Designing an antibody Fv against a FeoA-like domain

The target, a ferrous iron transporter FeoA-like domain-containing protein from Oerskovia: MNLAEVPPGTHVVLTSARAGARLTPTSDVRLRELGLRPGAGVTVALRTPFGGRVVLVGRRRIALDAATVRRFETAP

The starting Fv, numbered sequentially along each chain: VH: EVKLVESGGGLVQPGGSLRLSCATSGFTFSDYDMAWVRQPPGKALEWLAFISSEKYDGTTDYSASVKGRFTISRDNSQSILYLQMNTLRAEDSATYYCARVEENYGGFKYWGQGTLVTVSA VL: QVLMTQTPLSLPVSLGDQASISCRSSQSLDFENSPNLLEWYLQKPGQSPKLLIYKLPPHNSGVPDRFSGSGSGTDFTLKISRVEAEDLGVYYCFQGVFQPATFGGGTKLEIK

Here is the predicted structure of the unmutated complex.
Amino acid sequence: MNLAEVPPGTHVVLTSARAGARLTPTSDVRLRELGLRPGAGVTVALRTPFGGRVVLVGRRRIALDAATVRRFETAP
Amino acid sequence: EVKLVESGGGLVQPGGSLRLSCATSGFTFSDYDMAWVRQPPGKALEWLAFISSEKYDGTTDYSASVKGRFTISRDNSQSILYLQMNTLRAEDSATYYCARVEENYGGFKYWGQGTLVTVSA
Amino acid sequence: QVLMTQTPLSLPVSLGDQASISCRSSQSLDFENSPNLLEWYLQKPGQSPKLLIYKLPPHNSGVPDRFSGSGSGTDFTLKISRVEAEDLGVYYCFQGVFQPATFGGGTKLEIK
């Protein structure tokens, strides 16, 4: 299930992460440093305007835009 | 050079309809999310509507002030953004801007010059 | 739902002065990937708005170094170290994280 399809309030595990289309290597490293990598537990906190999500990774609150959130696949 | 040009504004009576167009050039239109923002004369900016790129299923969102009366749409083949405005009210009188929405919370980087809509009897 | 409150509403200055414009949000805009998801726009007289700053500090190309953004949580400030005539106009803060996206009420920077 893509992370963008996960309802707010739901906890999931990231199974894969695609590379970004733009500043890919730098952006991908930053996302991994924030804990957004395969195997991480993630809670979707809310939907943002313009198709994004706020997610929780541990105690970190992370805002992902529509393009970025769609890079991640998940499993319950 | 990224360019956005709004058109279709004018004088209209309350209850009437107008369709605004935003002609775009200088970028791959279908790759970008787009928005409409308005500004009543002498007043603050107000975000109105959003439409995602085709890549993200063309999803839309609206401010409460226009939901149900206004419809945002896009023609990716012609690179044109639209705003259909129905059931117009005096408080809808404003300059209407289209804007390109940047990825990664990069804001509204490119704006058109605006088109004036005046709703009066 | 998120209110963006700007102060002052009008800021008269002399050219060369330092200017400071405040924006307060009703919800925290701090996130781990960007501690300040707040944007600043300038609208010069008769023109469309122009993006100055996103995700503090100034990131938009072509914005002079005399502009700086600061703040965290709910309290944000735009500073202009030496006001020039081209800086006059109305400044708006904006948040696009909480639905609905909202602008502040504006701060008019003008010559006293």

Every structure and every effect on binding described here comes from a prediction model, not from measurement.

The first mutant carries VL Q99H, in CDR-L3, and ranks better than the starting design. The glutamine touches target T48 and P49 and hydrogen-bonds to the T48 backbone, while the histidine keeps only the P49 contact. A flat ring may suit the proline well enough to outweigh the lost bond. This mutant becomes the running best.

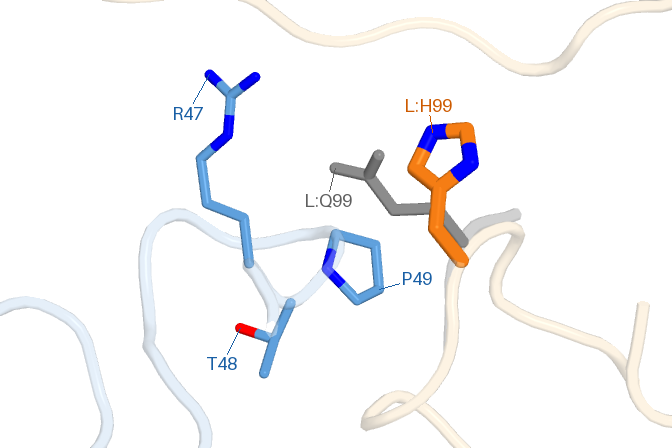
VL Q99H beside target R47, T48 and P49, with the old side chain gray, the new one orange and target residues blue. Dashes in these pictures mark polar contacts in a single prediction; the text follows the consensus of the predictions, so the two can differ.

Combining VH Y105W in CDR-H3 with VL F31G in CDR-L1 makes predicted affinity fall sharply. The tryptophan keeps the tyrosine's contacts with target A63, L64 and D65 and adds T48. The glycine merely grazes target A63, where phenylalanine covered V54, R61 and A63, and the backbones of VL S28 and D30 lose their hydrogen bonds to target R61. The missing phenyl ring is the likelier cause, though the edits are not separated. Both are dropped.

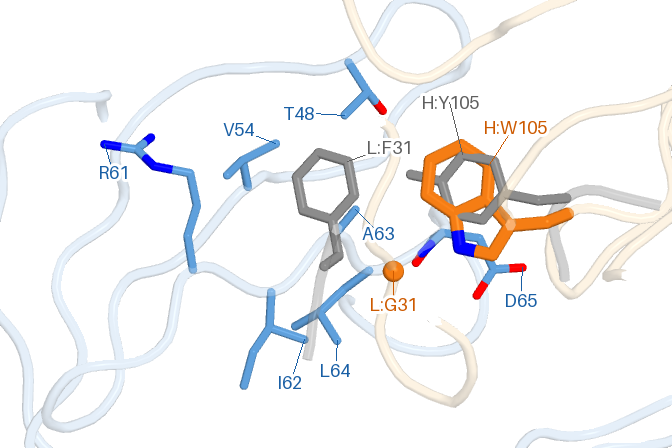
VH Y105W and VL F31G with target T48, V54 and R61 to D65.

With VL A101G, in CDR-L3, the Fv is expected to be a much weaker binder. Alanine rests against target P49 and F50, whereas glycine only brushes P49. VH W47 also slips from target F50 to P49, and the VH N104 backbone loses its hydrogen bond to target D65. A single methyl group seems to help seat this target loop, and the alanine stays.

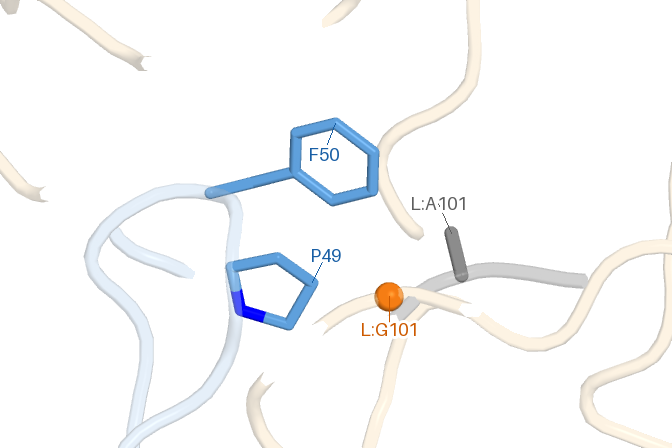
VL A101G next to target P49 and F50.

VH Y105I ranks worse than the running best. Tyrosine lies along target A63, L64 and D65, but isoleucine finds no lasting contact. Hydrophobicity alone appears insufficient here, perhaps because a short, branched side chain lacks a ring's reach and flat face. The edit is discarded.

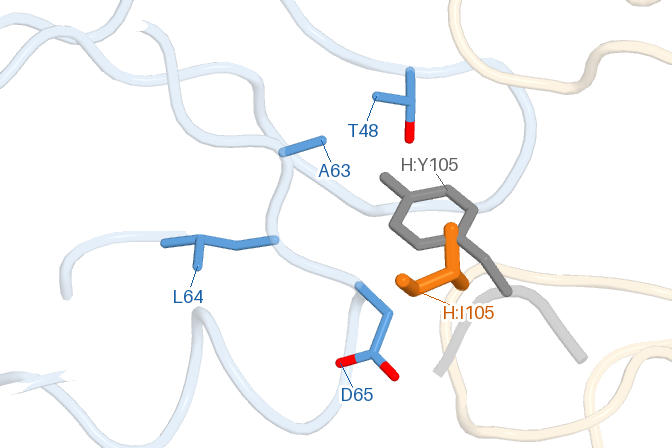
VH Y105I with target T48, A63, L64 and D65.

VH Y56H in CDR-H2, together with VL L56S in CDR-L2, leaves predicted affinity about the same. Histidine touches the target helix at A67 and R70, as tyrosine did, and adds A66. VL position 56 has no consistent target contact before or after. Either ring seems acceptable against the helix, and neither edit is kept.

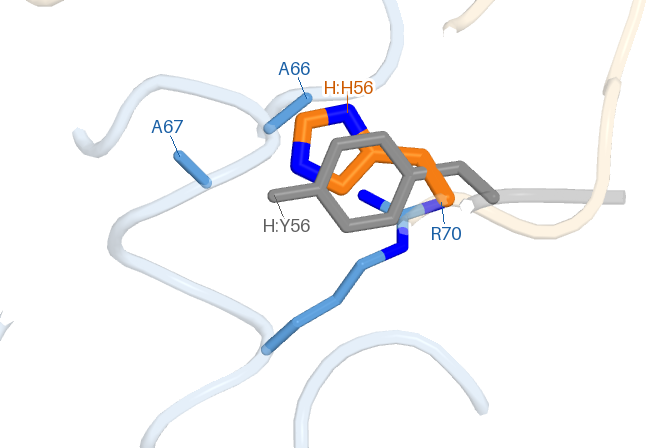
VH Y56H beside target A66, A67 and R70.

The VL F31Q mutant is far less likely to bind, by the model. No reliable placement on the target emerges, so there are no new contacts to compare. Phenylalanine covers target V54, A63 and R61, a patch rich in hydrocarbon, and a polar amide is probably a poor substitute. The running best stands.

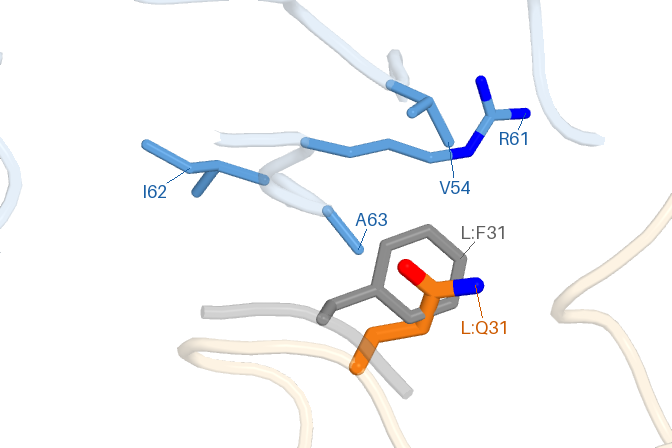
VL F31Q with target V54, R61, I62 and A63.

VL F31L is predicted to impair binding severely. Leucine still meets target R61 and A63 but misses V54, and across the interface VH Y105 loses target L64 and D65. Even a nonpolar replacement falls short, suggesting that the patch needs the breadth of the aromatic ring. The phenylalanine stays.

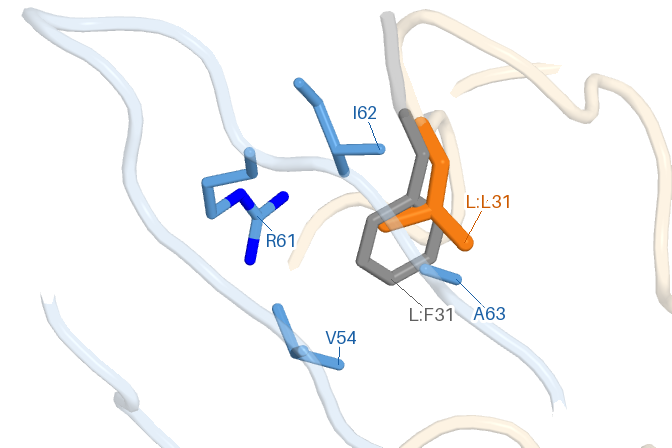
VL F31L against target V54, R61, I62 and A63.

Predicted affinity drops steeply with VH F108Y, in CDR-H3. Both rings contact target F50, so the contacts do not readily explain the result. One possibility is that the added hydroxyl is crowded, or buried without a partner, in the nonpolar cluster around that residue. The edit is set aside.

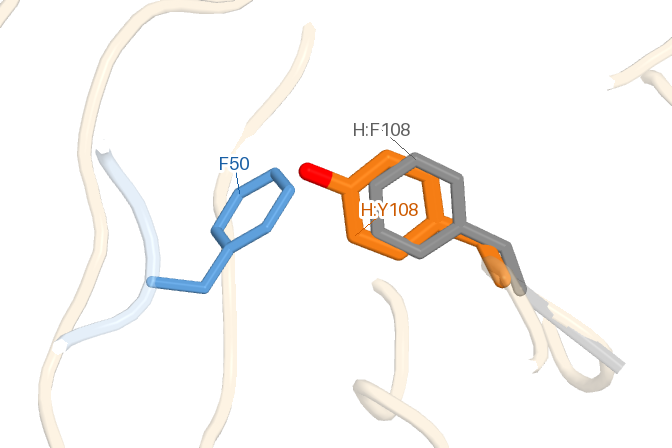
VH F108Y next to target F50.

A mutant pairing VH G106K, in CDR-H3, with VL F31L ranks worse than the running best. Neither glycine nor lysine holds a target contact. This time leucine reaches target V54 and R61 but misses A63, and the VL S28 and D30 backbones lose their bonds to R61. The penalty is milder than for leucine alone, for reasons the contacts leave unclear. Neither edit carries forward.

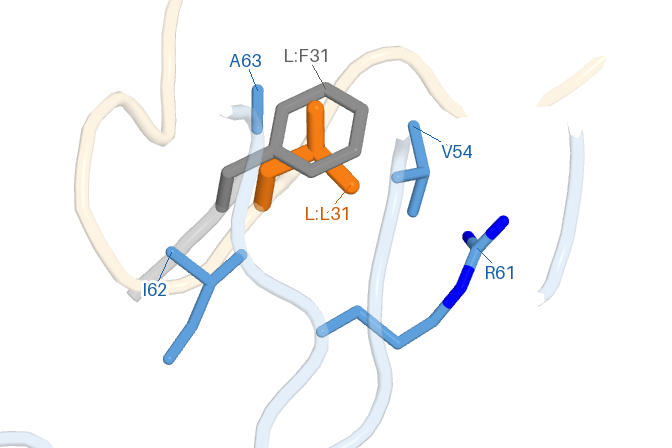
VL F31L in this paired mutant, with target V54, R61, I62 and A63.

Together, VH F50M, VH Y105N, VL S28Y and VL G96Q give what is expected to be a far weaker binder, with no dependable bound arrangement. In the running best, VH F50 meets target F50, VH Y105 meets A63 to D65, the VL S28 backbone bonds to R61, and VL G96 skims T48 to F50. Removing rings and adding bulk beside the target loop could both hurt, but no single edit can be blamed. All are dropped.

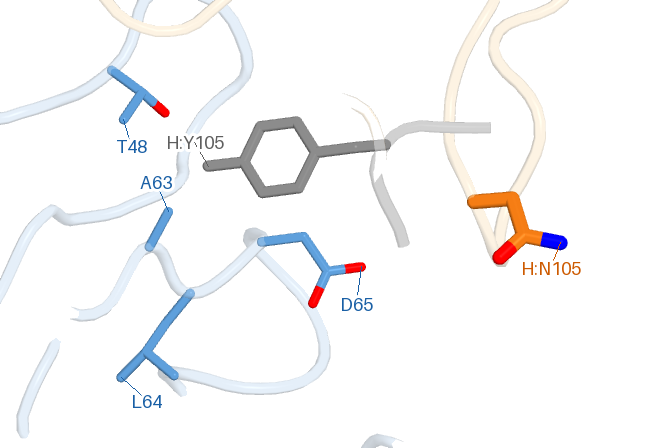
VH Y105N, overlaid on the earlier design's pose, with target T48, A63, L64 and D65.

VL V97L, in CDR-L3, ranks much worse. Valine lightly touches target L46 to P49 and V54; leucine is just as glancing, leaving L46 and R47 and reaching A63. VH Y56 loses target A67, and VH Y105 loses L64. The longer side chain may nudge the domain out of position, so valine is retained.

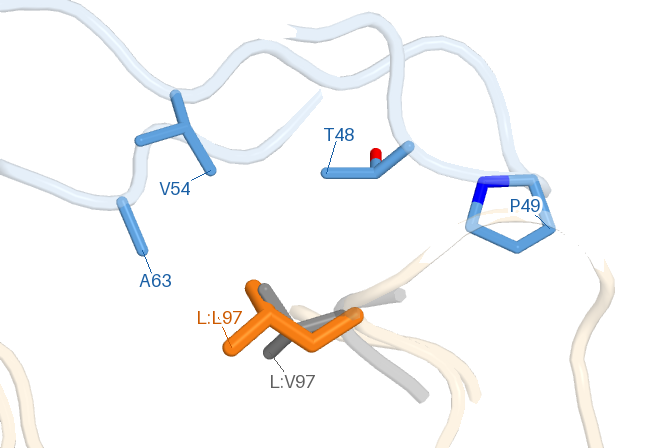
VL V97L among target T48, P49, V54 and A63.

On its own, VH F50M in CDR-H2 is predicted to impair binding. Methionine still contacts target F50, but VH W47 loses that residue and the VH N104 backbone loses its bond to target D65. A rigid ring probably holds the target's phenylalanine in place better than a flexible chain does. The running best is unchanged.

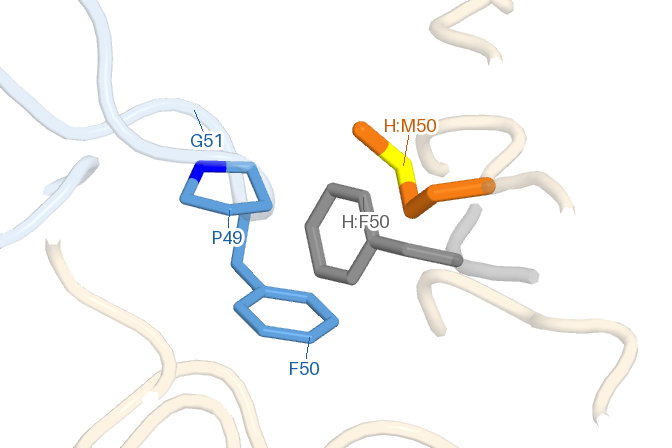
VH F50M with target P49, F50 and G51.

With VH Y105F and VL F98Y, predicted affinity rises. VH F105 keeps target A63 and L64 and trades D65 for T48. VL Y98, in CDR-L3, preserves the contact with target L46 and adds a hydrogen bond to R61, presumably through its hydroxyl. The backbone bonds from VH N104 to target D65 and VL S28 to R61 disappear. The new bond may contribute, but neither edit is tested alone. The pair joins VL Q99H in the running best.

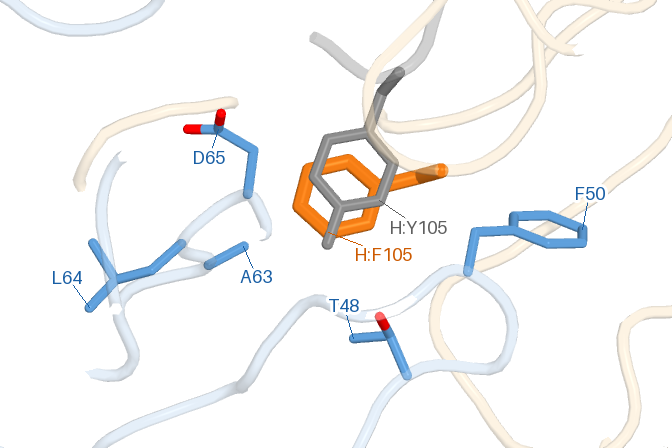
VH Y105F, with the old binder overlaid on the new pose, beside target T48, F50, A63, L64 and D65.

VL D30E with VL V97F is less likely to bind, by the model, than the new running best. Glutamate preserves the backbone bond to target R61. Phenylalanine exchanges valine's light contacts for a firmer one with target A63, while VH E103 comes close to target D65, another negative charge. Extra bulk at VL 97 is again a plausible, though unisolated, cause. Neither edit is adopted.

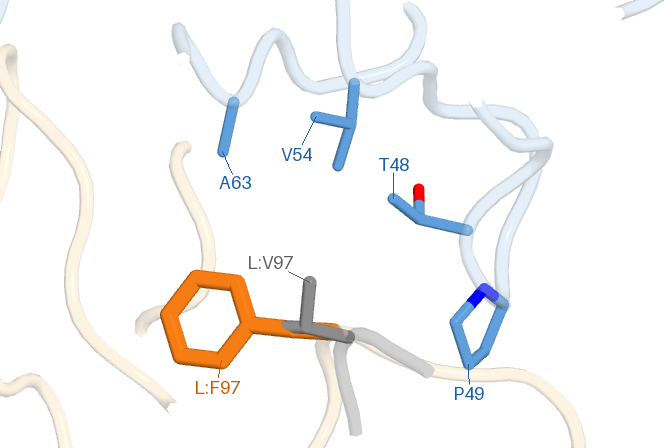
VL V97F with target T48, P49, V54 and A63.

Made on the current running best, VL F31L causes a large fall in predicted affinity. Leucine retains only target R61, losing V54 and A63, and the VL D30 backbone bond to R61 goes too. The need for the ring appears to persist in this background, and phenylalanine remains.

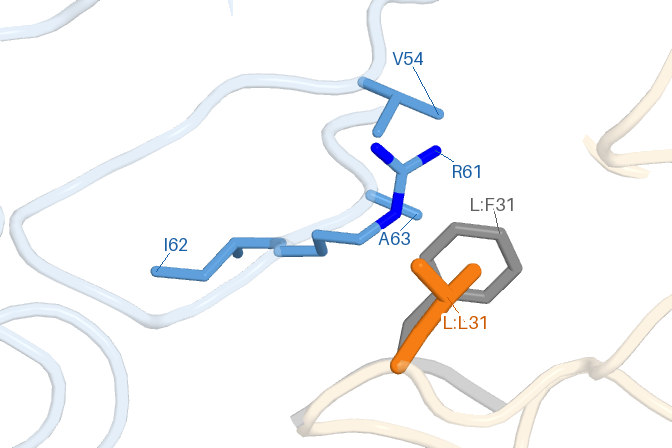
VL F31L in the updated background, with target V54, R61, I62 and A63.

The mutant with VH N104G, VH F108M, VL D30Y and VL E32D is expected to be a stronger binder. VH G104 restores the backbone bond to target D65, perhaps through glycine's flexibility. VH M108 still meets target F50, now joined by VH V101. VL Y30 only grazes target R61, giving up the backbone bond. VL D32 loses target R30 and L34, but keeps R60 and the backbone pairing with R61 and adds a further bond to the R61 backbone. The credit cannot be divided, and all the edits are kept.

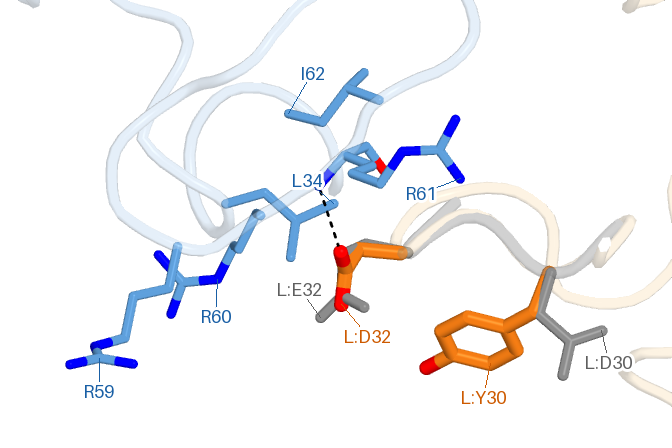
VL E32D and D30Y with target L34 and R59 to I62.

This mutant is the best overall and ranks far better than the start. It carries VH N104G, Y105F and F108M, with VL D30Y, E32D, F98Y and Q99H.

Its sequence: VH: EVKLVESGGGLVQPGGSLRLSCATSGFTFSDYDMAWVRQPPGKALEWLAFISSEKYDGTTDYSASVKGRFTISRDNSQSILYLQMNTLRAEDSATYYCARVEEGFGGMKYWGQGTLVTVSA VL: QVLMTQTPLSLPVSLGDQASISCRSSQSLYFDNSPNLLEWYLQKPGQSPKLLIYKLPPHNSGVPDRFSGSGSGTDFTLKISRVEAEDLGVYYCFQGVYHPATFGGGTKLEIK

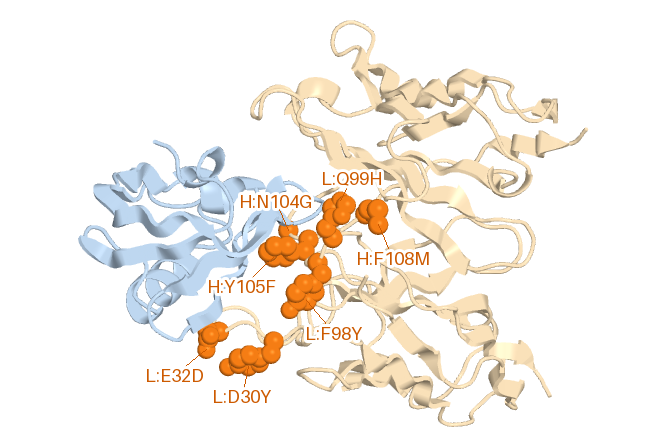
The whole final complex, with the target pale blue, the binder pale orange and side chains that differ from the start as orange spheres.

The predictions favor a binder that encloses target P49 and F50 in a largely nonpolar pocket, formed by VH W47, F50, V101 and M108 and VL F94, H99 and A101. They prefer phenylalanine at VH 50, alanine at VL 101 and histidine at VL 99. They also favor phenylalanine at VL 31, over target V54, R61 and A63, and an aromatic ring at VH 105, along target A63 to D65.

Around these anchors, the best model places hydrogen bonds from VL D32 and Y98 to target R61, from VL N33 to the target A63 backbone, and from the VH G104 backbone to target D65, though their separate worth is unknown. The predictions argue against smaller or polar residues at VL 31, glycine at VL 101, larger side chains at VL 97, methionine at VH 50, isoleucine at VH 105 and tyrosine at VH 108.